# Fitting a minibinder to a strand edge and a greasy helix

This site asks for two kinds of chemistry at once. A target strand rich in aromatic residues needs backbone hydrogen-bond partners, while a hydrophobic target helix needs a nonpolar surface to lie against. The target is a Lactobacillus peptidase metallopeptidase domain-containing protein, possibly just one domain of it. The 94-residue minibinder meets it with a strand and two helices.

Target: MKRFCHFLSKLACALVVTFTIESTVAPIADNSVFSWPSQTVYAKKTAKKAKKAKKKTKKTKKTKKKNTAAIASSWHWKKPKATVYIDLNDNEELISATKDAIDAWNDTKAFTFTEAKSKKKANIVIEQVYSPNTNYAGYTTFHYYVKTGIMYSAVTRLNIYYLQNFSPYSYTYQRILNTVEHELGHAIGLKHNNGVSVMYPTGSLYPIEPVDVENVQKLYKE

Starting binder: MEFGVILNDNFEYSEEDVLELEMVAEVLSIVYEIVKSLAEKGTPAAKAAARYLIRVVREELQKMAAEYKSEGAKQALQSLIDEFVEEGLKEVNQ

Predicted complex (target, then binder):
Amino acid sequence: MKRFCHFLSKLACALVVTFTIESTVAPIADNSVFSWPSQTVYAKKTAKKAKKAKKKTKKTKKTKKKNTAAIASSWHWKKPKATVYIDLNDNEELISATKDAIDAWNDTKAFTFTEAKSKKKANIVIEQVYSPNTNYAGYTTFHYYVKTGIMYSAVTRLNIYYLQNFSPYSYTYQRILNTVEHELGHAIGLKHNNGVSVMYPTGSLYPIEPVDVENVQKLYKE
Amino acid sequence: MEFGVILNDNFEYSEEDVLELEMVAEVLSIVYEIVKSLAEKGTPAAKAAARYLIRVVREELQKMAAEYKSEGAKQALQSLIDEFVEEGLKEVNQ
């Protein structure tokens, strides 16, 4: 929190200089230019205060969730469904495993993936990487709207260095399938689970398990 | 434009760090609108001011990122910085 306050202080100084630069080449309109940066930053705080008052009636539960210790608040799609674009080139083994993983999640009826016609129309893009300098077989990054925690895009990256015959760590098809199911679980919004679960953090030992279905149902219960 | 936080499932994030990243994203959304307004004005002085603002914001947030002990939080902040700089420069260079 202190480092953020220091950043805001530096930003305020930068805004004063910014509008000084802007005003030095052409005739100056008036002093209202110099008040805008401070008022914009201050108006954001005031607008956040007003939004917080409106949120008090509806968003109090989300504020309580954000105050829970250790694990950050859950992020999830607005509905238990998302569009996916498979961007795996001509990698037939990974394409097959990815379609099988999508089918496995869809068969749970807890979440539905639908293939998108293009990358631009997809909520989730599934890509491959060749990354010998990392220690993971796949990972998922996601974007969410700060105010709601609602996800709007994700990218799952499958590391063929580990998943295929590019390393001493050659995976079986079942282990590749478990890895894709695991990454799609993250794309749904699931966190790691230390029990018998597809979300077990290491080894890609488990497929989708009953606990994973229950956890998806809890995440999208609202 | 609204900037979103990018998280990676390989990291665990503290609630305090996520809250701070969310506050940075909100501030960058405001600053982006200032950059866009200056870029739309289109004068040499306005474009110079916008470039200055983008540069200083980038530099100060990079210093802030260096203070993070969490590698995940550091990467998330760097992603916000990169997106803000890219989108801001697109406006100025149009």

All structures and binding effects here are model predictions, not experimental results. Each step applies one or more swaps to the reference, meaning the best design so far.

## 1. p.Glu2Asp

Binder Glu2 sits in the loop before the strand and only grazes target Tyr145. The variant scores below the reference, and the model cannot place it reliably. Losing so faint a contact hardly explains that.

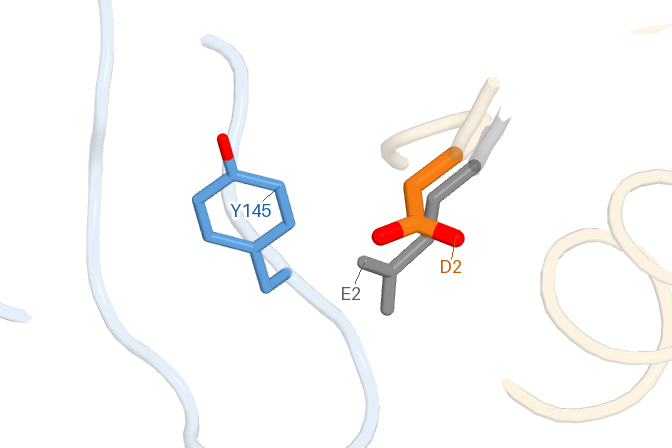
The p.Glu2Asp swap near target Tyr145, with the old side chain in gray, the new one in orange and target residues in blue. In every panel, a dashed line is a polar contact in that particular model; only those that persist from model to model count as bonds in the text.

## 2. p.Glu26Asp

Glu26, in the binder's first helix, rests against target Val146. Shortening it gives a design predicted to bind worse, with no dependable placement. Aspartate has less reach and favors helices less than glutamate, and either could matter.

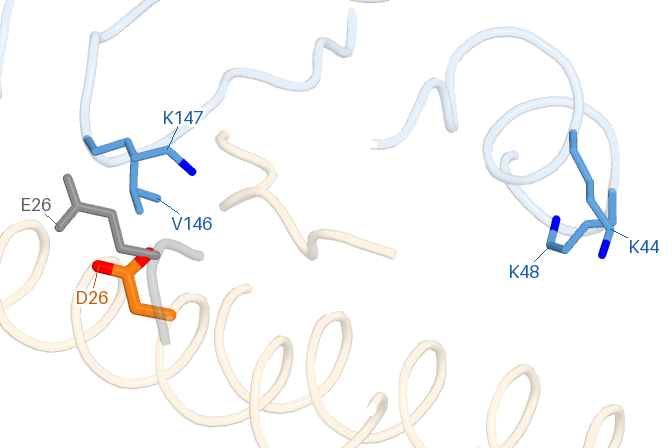
The p.Glu26Asp swap with target Lys44, Lys48, Val146 and Lys147.

## 3. p.Asp9Glu, p.Glu22Lys and p.Ile30Val

Binder Asp9, just past the strand, hydrogen-bonds to target Thr140 and His186 and touches Tyr139, but lies near the like charge of Glu183. In the binder's first helix, Glu22 hydrogen-bonds to target Tyr144 and touches Val146, while Ile30 meets target Thr40.

The modelled interaction gets weaker, and the binding arrangement becomes uncertain. The charge reversal is a plausible cause, but the swaps cannot be separated.

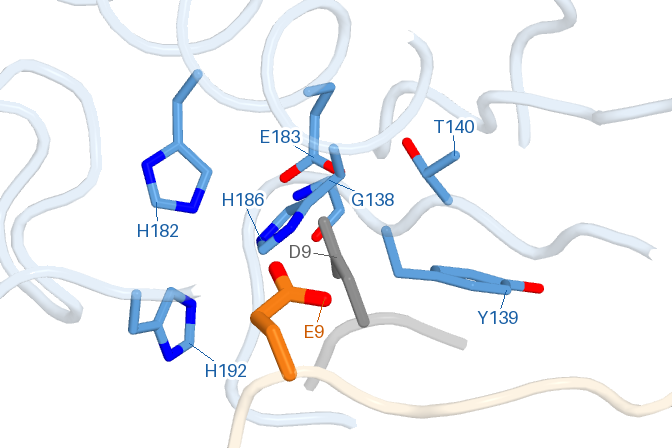
The p.Asp9Glu swap among target Tyr139, Thr140, Glu183 and His186.

## 4. p.Glu22Arg

This step changes only binder Glu22, the partner of target Tyr144 and Val146. The result scores below the starting design, which remains the reference. No trustworthy complex emerges. Like lysine, arginine cannot accept a hydrogen bond with its side chain, which suggests that the carboxylate is useful here.

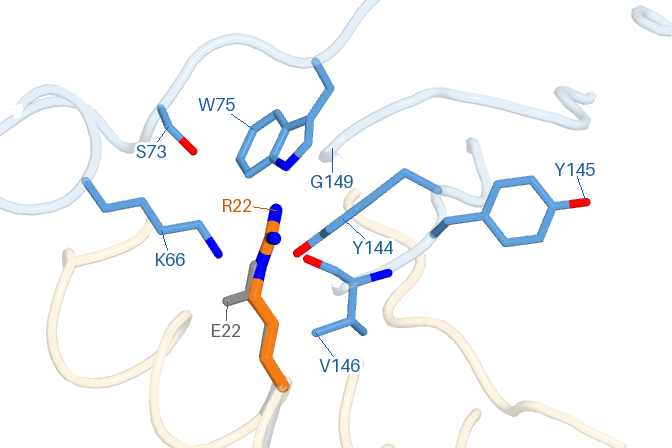
The p.Glu22Arg variant laid onto the reference pose, near target Ser73, Trp75, Tyr144 and Val146.

## 5. p.Gly4Met and p.Asp9Thr

Gly4, in the binder strand, only skims target His143, Tyr144 and Tyr152. Binder Asp9 bonds to target Thr140 and His186, close to Glu183. With both replaced, the design is predicted to bind better and becomes the reference.

Met4 lies against target Tyr152. Thr9 keeps the bonds to the Thr140 backbone and touches Phe142 and His186, though the hydrogen bond to His186 is gone. Added nonpolar contact, relief of charge repulsion, or both could account for the gain.

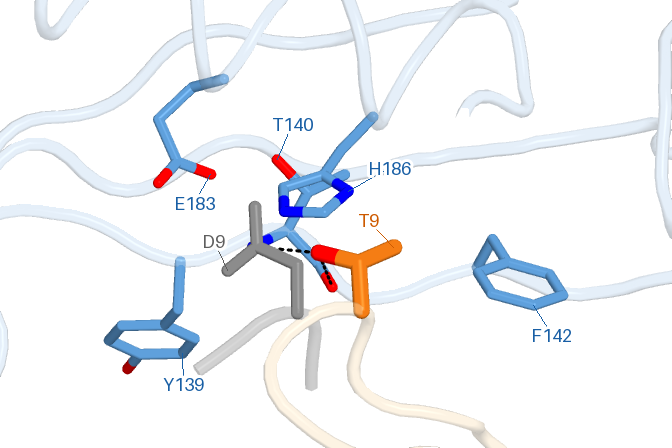
The p.Asp9Thr swap with target Thr140, Phe142, Glu183 and His186.

## 6. p.Asn8Ile and p.Ile34Val

Binder strand residue Asn8 touches target Thr141, and first-helix Ile34 now just brushes target Leu15. The pair of swaps scores below the reference and is dropped.

Ile8 still meets Thr141, and Val34 reaches target Phe19. Elsewhere, binder Asn10, Met23 and Glu26 gain contacts, while binder Val18 and Glu22 lose their packing against target Trp75 and Tyr144, respectively. Those losses may outweigh the gains, but neither swap can be singled out.

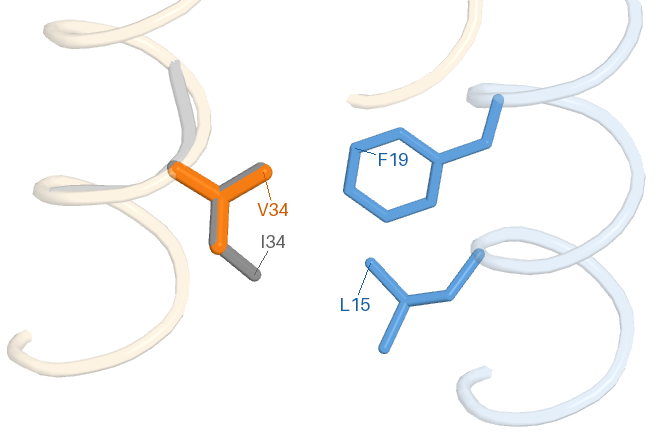
The p.Ile34Val swap near target Leu15 and Phe19, with the old binder laid onto the new pose.

## 7. p.Ile6Val

Ile6, in the binder strand, contacts target Thr141 and His143. The modelled interaction gets stronger with valine, so the swap stays.

Val6 keeps only the His143 contact. Valine retains the beta-branching that suits a strand and may fit more comfortably, but the contacts do not explain the gain.

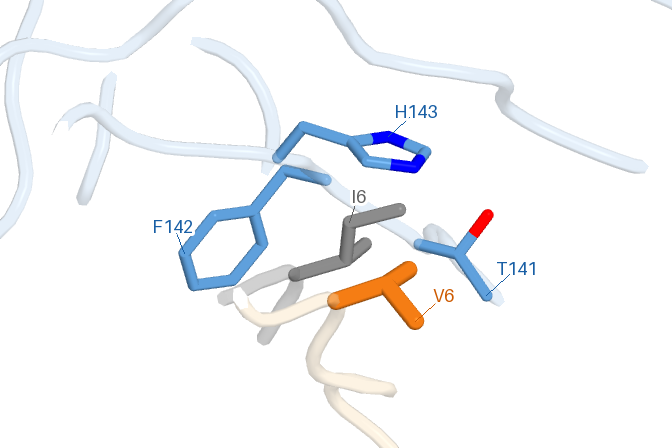
The p.Ile6Val swap beside target Thr141, Phe142 and His143.

## 8. p.Glu2Asp, p.Glu26Asp and p.Ser37Ala

Binder Glu2 still grazes target Tyr145, and binder Glu26 leans on target Val146. Ser37, in the binder's first helix, has no lasting target contact. This variant scores above the reference, and all three swaps carry forward.

Asp2 settles against target Tyr145 and Lys147, while Asp26 almost leaves Val146. Binder Val5 gains backbone pairing with target Tyr144, and binder Asn8 trades target Thr141 for Tyr139. Ala37 makes no steady contact but may stabilize its helix. Each aspartate swap scored below the starting design on its own, so their effect seems to depend on the surrounding sequence.

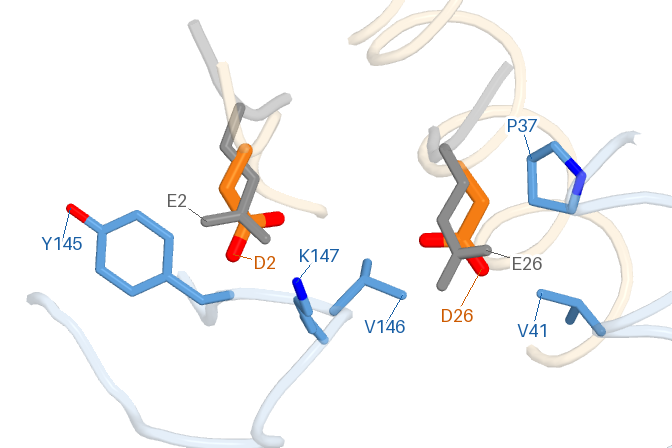
The p.Glu26Asp and p.Glu2Asp swaps near target Tyr145, Val146 and Lys147.

## 9. p.Leu7Phe

Binder Leu7 pairs its backbone with target Phe142 and nestles among the rings of Trp75, Phe142 and Tyr144. Phenylalanine here is predicted to bind far worse.

Phe7 keeps the same partners, yet binder Glu12 loses its hydrogen bond to target His192. The larger, flat side chain may fit poorly, although the contacts reveal little about so large a drop.

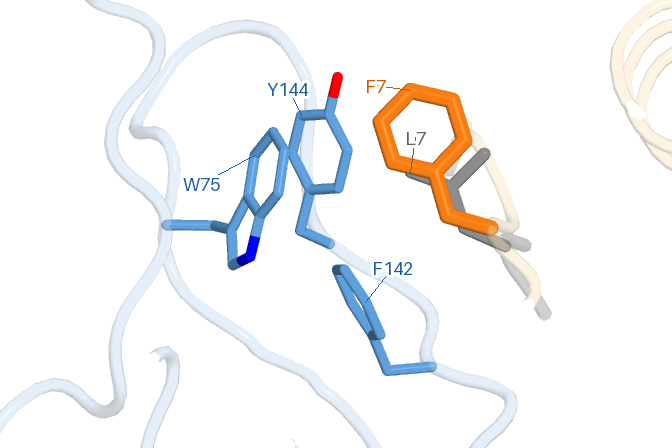
The p.Leu7Phe swap among target Trp75, Phe142 and Tyr144.

## 10. p.Asn10Leu

Asn10, in the loop after the binder strand, lies against target Tyr136 and Tyr139. With leucine, the modelled interaction gets much weaker.

Leu10 touches the same tyrosines, but the binder shifts position. Since leucine is similar in size, the missing polar amide is a reasonable suspect.

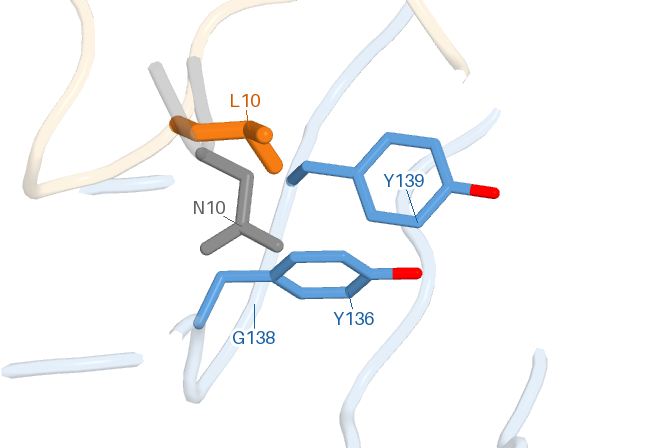
The p.Asn10Leu swap with target Tyr136, Gly138 and Tyr139.

## 11. p.Thr9Ile and p.Lys41Ile

Binder Thr9 bonds to the backbone of target Thr140 and touches Phe142 and His186. Lys41, in the binder's first helix, forms a salt bridge with the target's Glu22. The variant scores far below the reference, and its placement is unreliable.

Isoleucine supplies neither a hydroxyl nor a charge, so either lost polar interaction could be responsible.

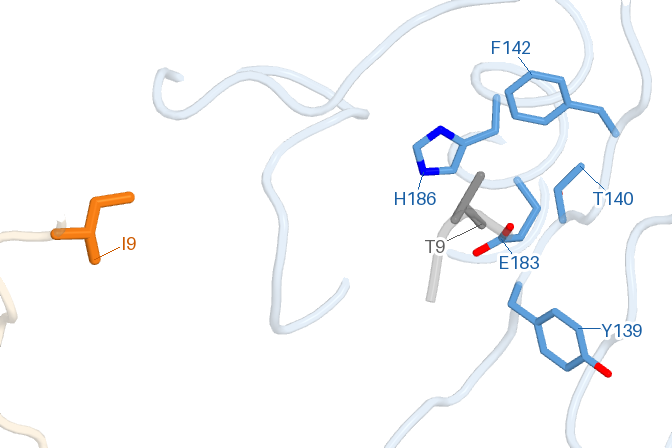
The p.Thr9Ile variant laid onto the reference pose, near target Thr140, Phe142 and His186.

## 12. p.Val5Asn

Val5, in the binder strand, pairs with the backbone of target Tyr144 and sits against that residue and Val146. The asparagine variant is predicted to bind much worse.

Asn5 keeps those contacts and adds a hydrogen bond to Tyr144. Binder Asp2 and Phe3 also gain bonds to the target backbone, while binder Glu12 loses target His192. Asparagine's poor strand preference and the cost of shielding an amide from water may outweigh the new bonds.

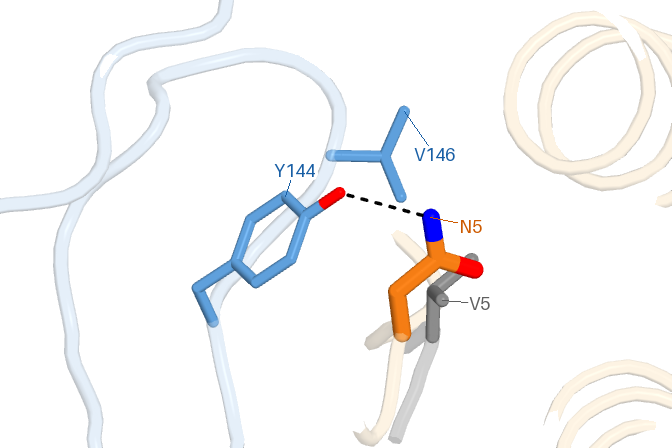
The p.Val5Asn swap beside target Tyr144 and Val146.

## 13. p.Leu7Asn

This step puts a polar residue in place of binder Leu7, amid target Trp75, Phe142 and Tyr144. The design scores far below the reference.

The binder moves, leaving Asn7 only faintly in contact with target Thr140. Backbone pairing with Phe142 disappears, and binder Met4 loses target His143, Tyr145 and Tyr152. Together with step 9, this suggests that position 7 needs both nonpolar character and the right shape.

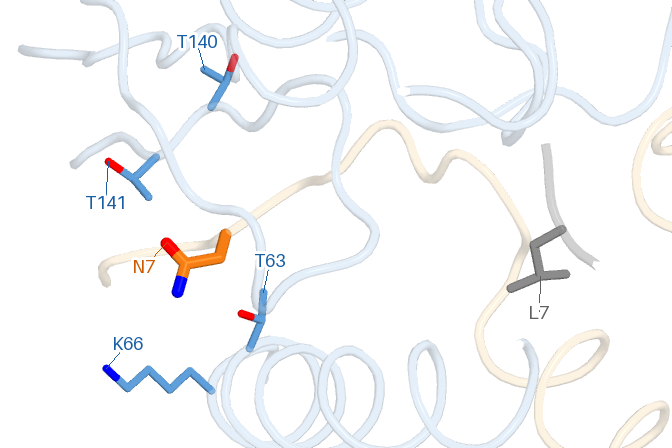
The p.Leu7Asn swap near target Thr140 and Thr141, with the old binder laid onto the new pose.

## 14. p.Asn10Gln

Binder Asn10, against target Tyr136 and Tyr139, is lengthened by one methylene. The modelled interaction gets stronger, making this the new reference.

Gln10 keeps both tyrosines and adds a backbone hydrogen bond to Tyr136. Binder Asp2 bonds to the backbone of target Val146 and Lys147, and binder Phe3 pairs with Val146, while binder Asn8 loses Tyr139. The bonds from Asp2 and Phe3 also appeared in step 12, so they are not sufficient alone. Keeping the amide while extending its reach may be what helps.

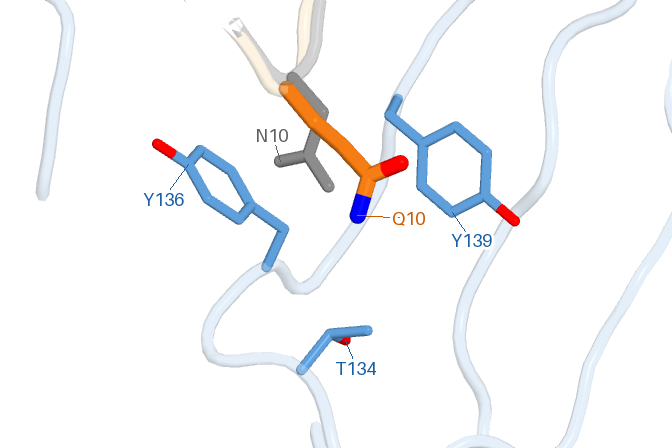
The p.Asn10Gln swap with target Thr134, Tyr136 and Tyr139.

## 15. p.Val5Lys, p.Val6Met and p.Glu22Tyr

Binder Val5 contacts target Tyr144 and Val146, and binder Val6 touches target His143. Binder Glu22 now hydrogen-bonds to target Ser73 and Tyr144. The combination is predicted to bind far worse, with no credible placement, and is dropped.

It removes strand-favoring valines and the carboxylate together, so the cause cannot be isolated.

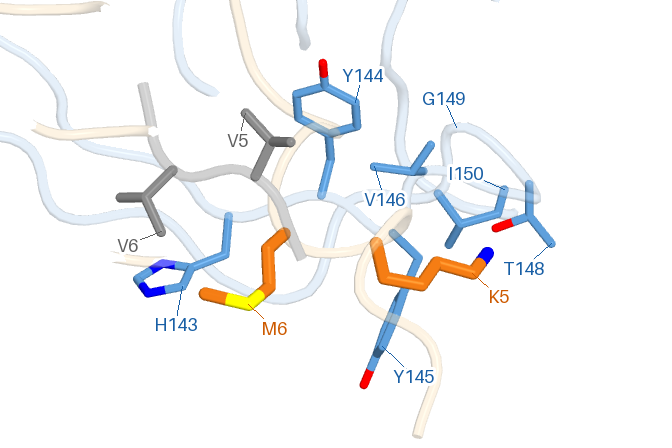
The p.Val5Lys and p.Val6Met variant laid onto the reference pose, along target His143, Tyr144, Tyr145 and Val146.

## What the predictions favor

The step 14 design is the overall best. It scores far above the start and has a confidently modelled interface. It carries p.Glu2Asp, p.Gly4Met, p.Ile6Val, p.Asp9Thr, p.Asn10Gln, p.Glu26Asp and p.Ser37Ala.

Final binder: MDFMVVLNTQFEYSEEDVLELEMVADVLSIVYEIVKALAEKGTPAAKAAARYLIRVVREELQKMAAEYKSEGAKQALQSLIDEFVEEGLKEVNQ

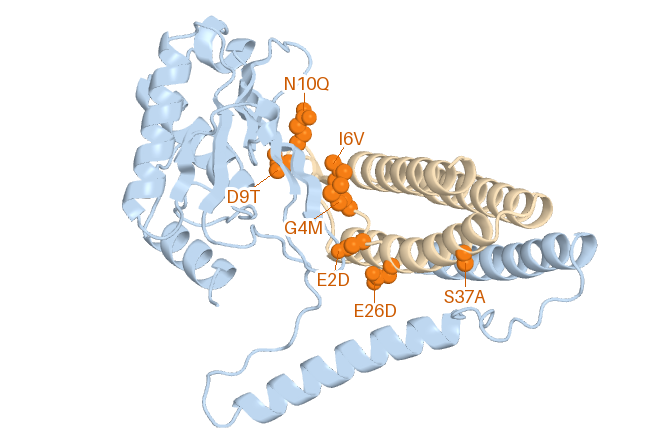
The whole final complex, with the target in pale blue, the binder in pale orange and side chains changed from the start as orange spheres.

The predictions favor a binder whose backbone pairs with target Thr140, Phe142, Tyr144 and Val146. Along that stretch, they prefer compact nonpolar binder residues: Val5, Val6 and especially Leu7 among the target's aromatic rings. The following loop does best with Gln10 against the tyrosines. Met4 and uncharged, polar Thr9 are supported only as a pair, and Asp2, Asp26 and Ala37 only as a group.

In the helices, the models favor keeping binder Glu22 near target Ser73 and Tyr144. Binder Val24, Val27, Val31, Leu53, Val57 and Leu61 cover the target's greasy helix, flanked by salt bridges from binder Asp17 and Glu20 to target Arg3 and from binder Lys41 to target Glu22. Most of that surface is untested here.

The predictions argue against asparagine at binder positions 5 and 7, phenylalanine at 7, leucine at 10 and a positive charge at 22.